The target is ribosomal protein uL5, a component of the large ribosomal subunit, from a Planctomycetota bacterium. The site combines its N-terminal strand, a stretch of helix and nearby loops.

Target sequence: MTTATLQKSIKELYNEQLPEVLKKHGITNKLAGPRIEKICLSMGVGRAIADGQILNVVSEHLTLLAGQKAAVTKAKKAVANFRSRIGVKIGARVTLRGERMWSFLDRLIHLAIPRIKDFRGVSPKGFDAQGNYNLGLREQALFHEIQLEKLEHNQGLNITVVIANSNEAISFDLLKALHMPFRDTAAAK

The binder is a 119-residue nanobody, which starts as: QVQLAETGGGLVQPGGARTLSCAASESLSSINTMGWYRQAPGKPRELVAEIIGKGFLRYGDSLKGRFTISRDNAANTVNLQMNNLAPEDTALYYCNAKVYRGNLYIQYWGQGTQVTVSS

The predicted pose of the binder on its target:
């Protein structure tokens, strides 16, 4: 007889796995240890210079992904001023914290990433020196819970997982413990 | 709701090989992750192998190199090839499927099939 259970949430897994990550890296004071602080989402519309409708679609998609209103962004004007209407890059962004952050991370790891076409693992080299992880997805439609009825334009999604009190090695071990499907660096080619 | 049926268990001599098969009641394309776990007496259930999405494979650390998971879309099955079996591999092997339904990530477990490696 087949039985069914809910899969453990990423937040639950984080709470279970954090002590082992701390121990591996010699961190005895939990307050000094790594903490997933926020997730920053952004979509750039590099060719939306003449079409405000694309910006509305992008902002709406980010809002659906986040569960909160996305903010419109504008490229720094110092580099785009020679053809201001054509050179201006427009996009949208939103910052997730708390339960919205955990819900998004759950959907990212369990739903969106596995649906990437020809998926071979996410890059283990997306970390900066502070241990933040950057991941680009080519299309937002990877999130099935997001309605596709308004998908007239397929836009890339940039995701930054901000991890406080960390470094590259600690953050890698932390995200790996959350089942982030990292590509093998040496063996998997 | 997904129904899972395991076959292929039984008694195996040390060094032998065996293939386990798990048939799903839904198309494999509608299942997010499917694979195998095992549980030896007195031990926790552990991942053996799984296929995530369209083809990302994940194996349990203790099983490197000996076990291979594959998908047969025509038969609607996920198969586990086990080679060079040892008494330590004696366990109840469970098929597992993970599916999103709404905002819930649900996993389904088969009843399990026993693999016993005789000494």
């Amino acid at each position: 007889m087949t039985t069914a259970t809910l899969q453990k949430s990423i937040k639950e897994l984080y709470n279970e796995q954090l002590p082992e990550v701390l121990k591996k890296h010699g961190i005895t004071n939990k307050l000094a240890g790594p903490r997933i602080e926020k997730i920053c989402l952004s979509m750039g519309v590099g060719r939306a210079i003449a079409d405000g409708q694309i910006l509305n679609v992008v902002s709406e998609h980010l809002t659906l992904l986040a569960g909160q209103k996305a903010a419109v962004t504008k490229a720094k004007k110092a580099v785009a001023n020679f053809r201001s209407r054509i050179g201006v890059k427009i996009g949208a962004r939103v910052t997730l914290r708390g339960e919205r952050m955990w819900s998004f991370l759950d959907r990212l790891i369990h739903l969106a990433i596995p649906r990437i076409k020809d998926f071979r693992g996410v890059s283990p080299k997306g970390f900066d020196a502070q241990g933040n992880y950057n991941l680009g997805l080519r299309e937002q439609a990877l999130f099935h819970e997001i309605q596709l009825e308004k998908l007239e334009h397929n836009q890339g999604l940039n995701i930054t997982v901000v991890i406080a009190n960390s470094n590259e090695a600690i953050s890698f071990d932390l995200l790996k413990a959350l089942h982030m499907p990292f590509r093998d660096t040496a063996a998997a080619k | 709701q997904v129904q899972l049926a395991e076959t292929g268990g039984g008694l195996v001599q040390p060094g032998g090989a065996r293939t386990l098969s798990c048939a799903a009641s839904e198309s494999l394309s509608s299942i997010n992750t499917m694979g195998w776990y095992r549980q030896a007496p007195g031990k926790p259930r552990e991942l053996v192998a799984e296929i995530i999405g369209k083809g990302f494979l994940r194996y349990g650390d203790s099983l490197k190199g000996r076990f291979t998971i594959s998908r047969d879309n025509a038969a609607n099955t996920v198969n586990l090839q086990m080679n060079n079996l040892a008494p330590e591999d004696t366990a109840l092997y469970y098929c597992n499927a993970k599916v999103y339904r709404g905002n819930l990530y649900i996993q389904y477990w088969g009843q399990g099939t026993q693999v016993t490696v005789s000494s």

Nothing here is measured: structures and outcomes alike are computed predictions.

At the start, the nanobody's CDR3 pairs backbone to backbone with the target's strand and reaches the helix, while CDR2 rests against the loops. Each variant makes three swaps in the best design so far, called the template, so no outcome can be pinned on one swap. Residues belong to the nanobody unless marked as the target's.

## Variant 1

Consider F56W, R58W and Q107E. F56 lies against target F119, R120, G121 and P181, R58 hydrogen-bonds to the target's H179 backbone, and Q107 bonds to target T5 and Q7. Relative to the template, predicted affinity falls. No reliable binding pose emerges, and two bulky tryptophans may crowd the loops.

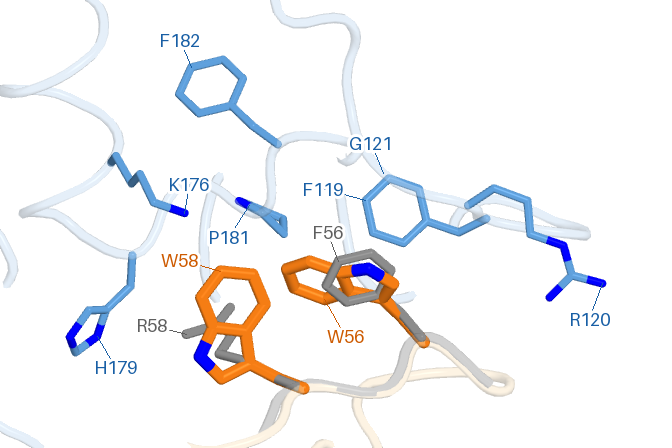
F56W and R58W, overlaid on the template's pose near target F119, H179 and P181, with old side chains gray, new ones orange and target residues blue. Here and below, any dashes link polar atoms that lie close in one sampled model; only those that persist from model to model count as bonds in the text.

## Variant 2

R58S, G102N and Y108V replace that same arginine, a glycine without steady contacts, and a ring resting on target T2 and A4. Swapping them in is expected to leave a weaker binder. Its placement is uncertain, perhaps because serine and valine cannot reach the old partners.

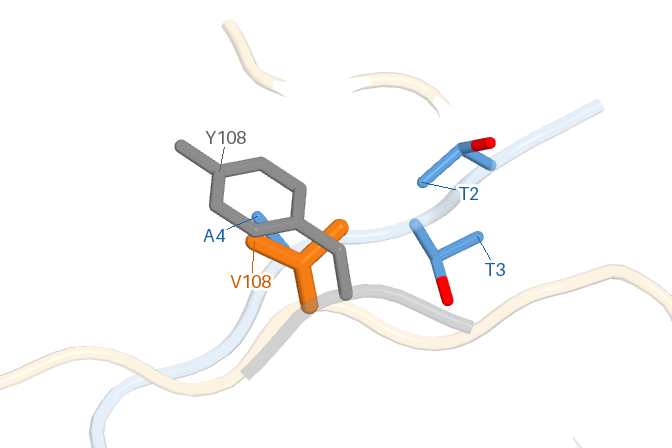
Y108V beside target T2, T3 and A4.

## Variant 3

I52L, F56Y and Q107N alter the contact with target P114, the ring against the loops, and the bonds to target T5 and Q7. This variant is predicted to be the stronger binder and becomes the template.

L52 now meets target P181. Y56 keeps the ring's contacts and adds target F182, hydrogen-bonding to its backbone, presumably through the new hydroxyl. N107 retains the backbone pairing with target T5 and a bond to Q7. Elsewhere, W109 bonds to target T5, Y100 gains target R107, and K98 loses target Q7. Adding a polar anchor without sacrificing packing may be what helps.

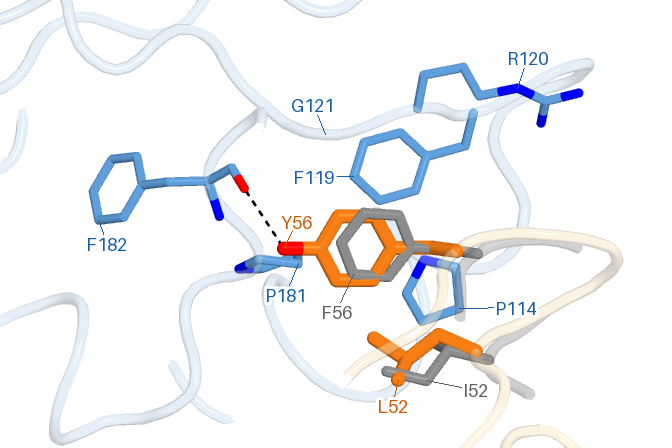
F56Y and I52L among target P114, F119, P181 and F182.

## Variant 4

Consider G55W, Y105H and I106N. G55 grazes target F119, Y105 pairs with target Q7 and leans on H110, and I106 brushes the target's strand. Computed affinity drops far below the template's, with no trustworthy pose. Two more polar side chains may unsettle CDR3, or tryptophan may not fit.

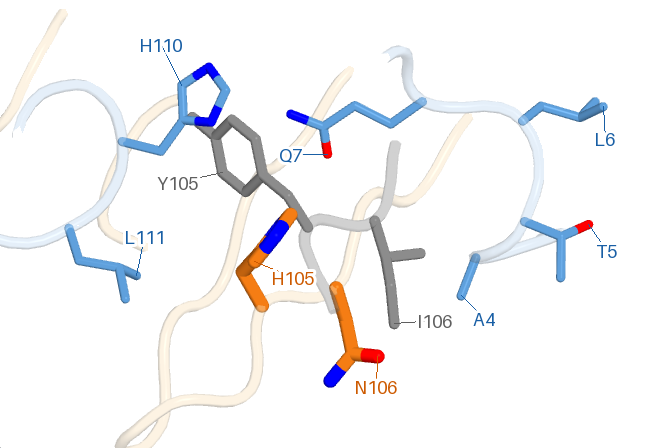
Y105H and I106N near target T5, L6, Q7 and H110.

## Variant 5

R58K, Y100I and Y105F change the bond to target H179, a ring against target R107, H110 and L111, and another against target Q7 and H110. Together they leave a much weaker predicted binder, without a dependable pose. Lysine keeps the charge but may miss arginine's bond, and isoleucine may cover the helix less well.

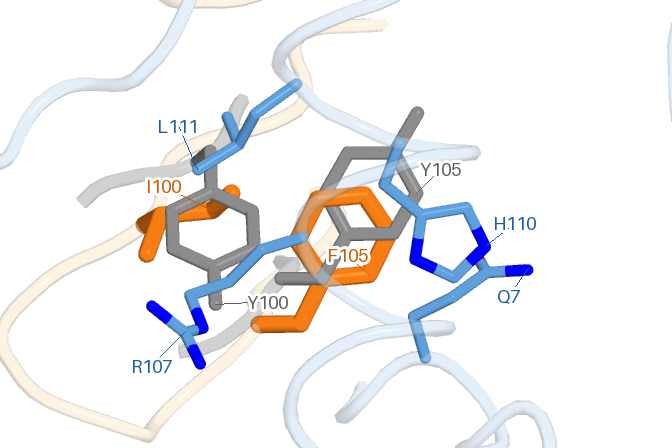
Y105F and Y100I with target Q7, R107, H110 and L111.

## Variant 6

Y56W, L104F and Y108I replace the tyrosine bonded to target F182, the leucine on target L6, and the ring over target T2 and A4. This variant is modelled as by far the weaker binder. Its contacts are unresolved, though tryptophan lacks the hydroxyl that probably anchors Y56.

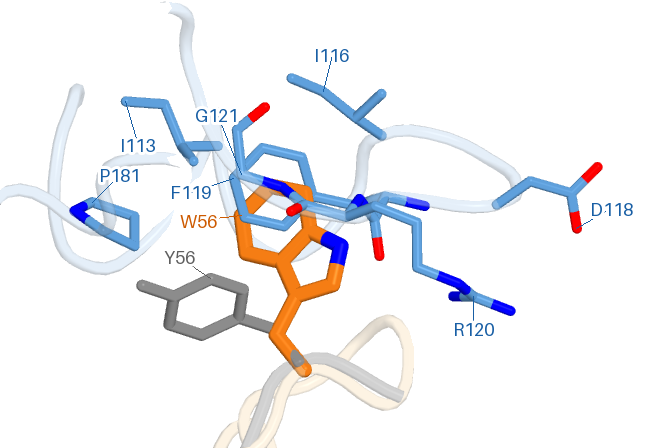
Y56W, overlaid on the template's pose near target F119, R120, G121 and P181.

## Variant 7

Take L52F, Y105H and I106D. L52 touches target P181, Y105 sits on target Q7 and H110, and I106 skims the strand. Predicted affinity falls steeply, and no clear pose forms. As in variant 4, positions 105 and 106 both turn more polar, suggesting that this stretch prefers hydrophobic side chains.

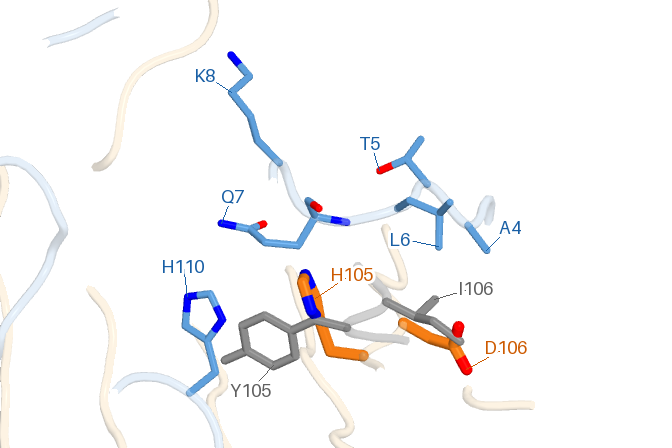
Y105H and I106D, overlaid on the template's pose near target L6, Q7 and H110.

## Variant 8

N32Y, Y56F and L104F affect a light touch on the target's helix, the bond to target F182, and the contact with target L6. Swapping them in is expected to weaken binding greatly.

Y32 finds no steady partner, F104 still meets target L6, and F56 stays on the loops but loses target F182. Y100 slips off target R107 and H110, although Y105 gains target L111. The missing hydroxyl and altered helix packing could both contribute.

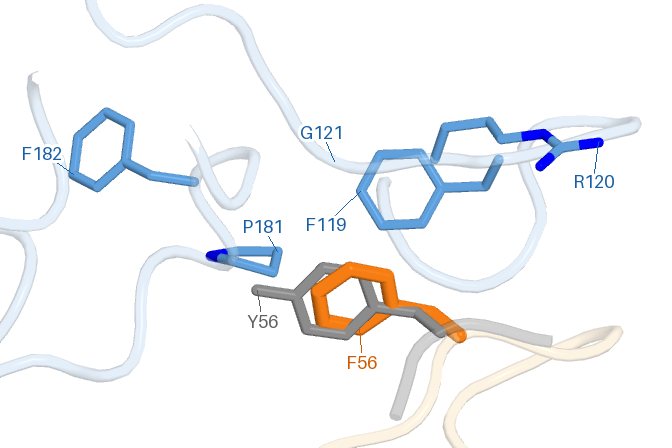
Y56F with target F119, R120, G121, P181 and F182.

## Variant 9

R58L, L104F and Y108W change the residues touching target H179, L6, and the T2 and A4 pair. The result is predicted to be much the weaker binder and cannot be placed reliably. Leucine has no side-chain hydrogen-bond donor, and larger rings may fit poorly along the strand.

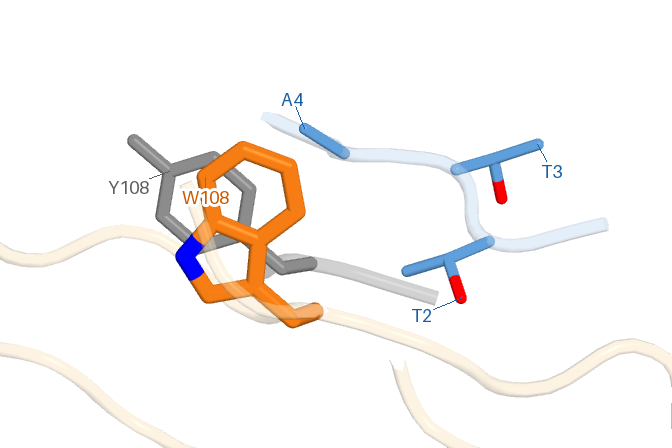
Y108W beside target T2, T3 and A4.

## Variant 10

Consider G55R, Y105I and Y108R. G55 just reaches target F119, Y105 covers target Q7 and H110, and Y108 covers target T2 and A4. Modelled affinity is sharply lowered, and the pose is uncertain. Losing two flat aromatic surfaces from CDR3 is a plausible cause.

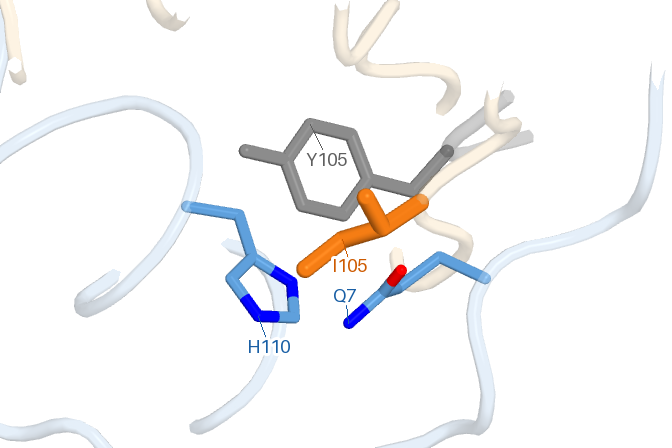
Y105I, overlaid on the template's pose near target Q7 and H110.

## Variant 11

S30E, G55K and Y105F replace a serine with no steady partner, the glycine near target F119, and the tyrosine on target Q7 and H110. Swapping them in gives a stronger predicted binder, which becomes the template.

E30 makes no lasting contact. K55 forms a salt bridge with target D118, despite the like charge of target R120 nearby. F105 keeps its backbone pairing and packing, and adds target D106, R107 and L111. Meanwhile, Y100 loses target R107 and H110, and K98 regains target Q7 as N107 loses its hydrogen bond there.

The salt bridge and a better-seated ring probably outweigh the losses. Y105F also appears in variant 5, so it does not guarantee a gain.

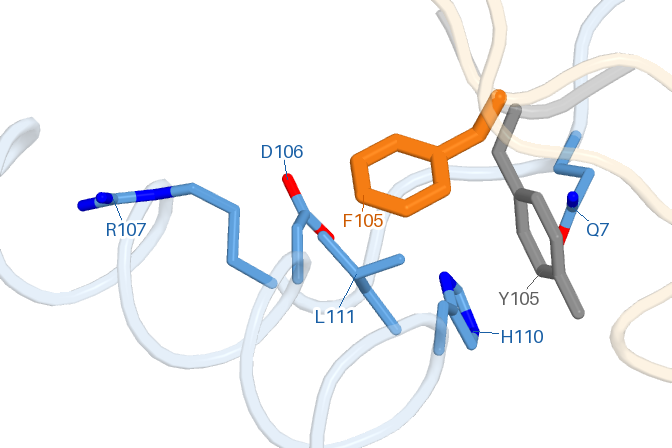
Y105F among target Q7, D106, R107, H110 and L111.

## Variant 12

G53A, K55W and R58I change a glycine grazing target P114, the lysine paired with target D118, and the arginine bonded to target H179. Against the new template, this is computed to be a far weaker binder. No convincing pose remains, possibly because CDR2 gives up two polar anchors.

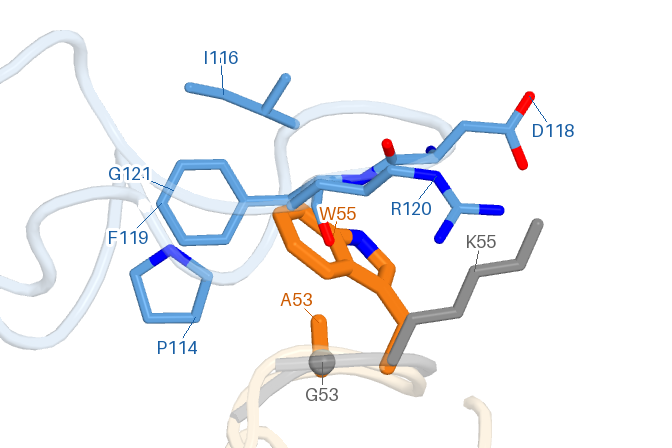
K55W and G53A, overlaid on the template's pose near target P114, D118 and R120.

## Variant 13

Take R58K, I106A and N107E. R58 holds target H179, I106 brushes the strand, and N107 pairs with target T5 while touching Q7. Predicted affinity plunges, leaving the contacts undefined. This second loss involving R58K hints that positive charge alone cannot replace arginine, though the CDR3 swaps could equally be responsible.

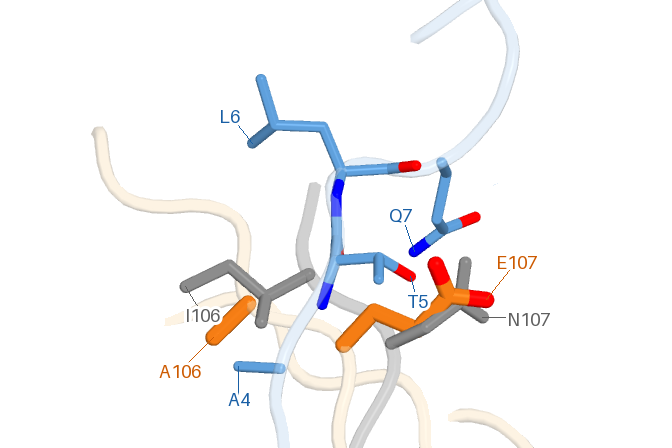
N107E and I106A, overlaid on the template's pose along target A4 to Q7.

## Variant 14

N32W, Y56D and R58N alter a glancing contact with target H110, L111 and P114, plus the bonds to target F182 and H179. These swaps are expected to leave a much weaker binder, and no settled pose appears. Aspartate probably cannot replace a broad ring against the loops.

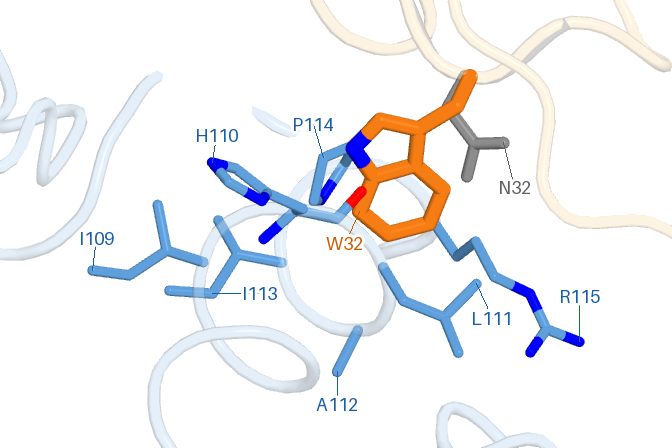
N32W near target H110, L111 and P114.

## Variant 15

Y56F, R58G and L104E replace the partners of target F182, H179 and L6. This variant is predicted to be far weaker than the template, with an unreliable pose. Removing two hydrogen-bonding groups and putting a charge beside the target's leucine could each be costly.

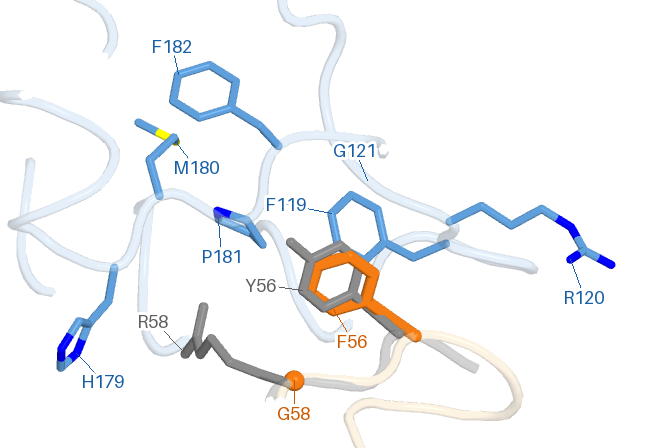
Y56F and R58G, overlaid on the template's pose near target F119, H179, P181 and F182.

## Variant 16

Consider R58N, K98R and N107Q. R58 bonds to target H179, K98 and N107 both touch target Q7, and N107 also pairs with target T5. Computed affinity is greatly reduced. There are no dependable contacts to explain why, although asparagine may be too short to stand in for R58.

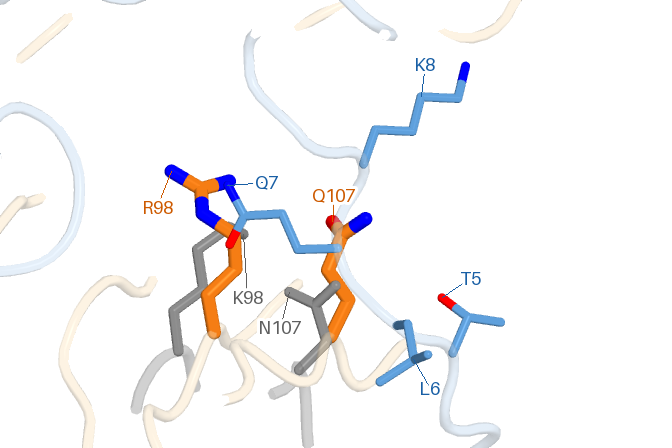
N107Q and K98R beside target T5, L6, Q7 and K8.

## What the target wants

The best design is variant 11, carrying S30E, I52L, G55K, F56Y, Y105F and Q107N. It is predicted to bind far better than the start, with moderate confidence in the modelled interface.

Final sequence: QVQLAETGGGLVQPGGARTLSCAASESLSEINTMGWYRQAPGKPRELVAEILGKKYLRYGDSLKGRFTISRDNAANTVNLQMNNLAPEDTALYYCNAKVYRGNLFINYWGQGTQVTVSS

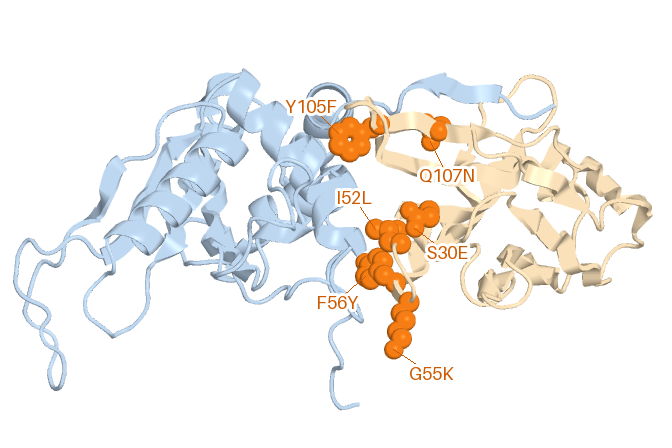
The final complex, with the target pale blue, the nanobody pale orange and side chains that differ from the start as orange spheres.

The predictions favor a binder that pairs with the target's strand, using the backbones of positions 105, 107 and 109 to meet target Q7, T5 and T3. Asparagine suits 107, while L104 and Y108 supply packing along the strand. At the helix, they favor aromatic rings, with F105 spanning target D106, R107, H110 and L111, and Y100 touching target L111 and the nearby loop residue H144.

At the loops, the favored recipe mixes packing with polar anchors: leucine at 52 for target P181, lysine at 55 for target D118, tyrosine at 56 for target F119 to G121 and the F182 backbone, and arginine at 58 for target H179. Framework K64 adds a salt bridge to target D184.

The predictions argue against replacing R58 or Y108, putting tryptophan at 55 or 56, adding large rings at 32 or 104, and making 104 to 106 more polar. Each warning comes from combined swaps, but the most repeated concerns R58: every variant that replaces it is predicted to bind more weakly.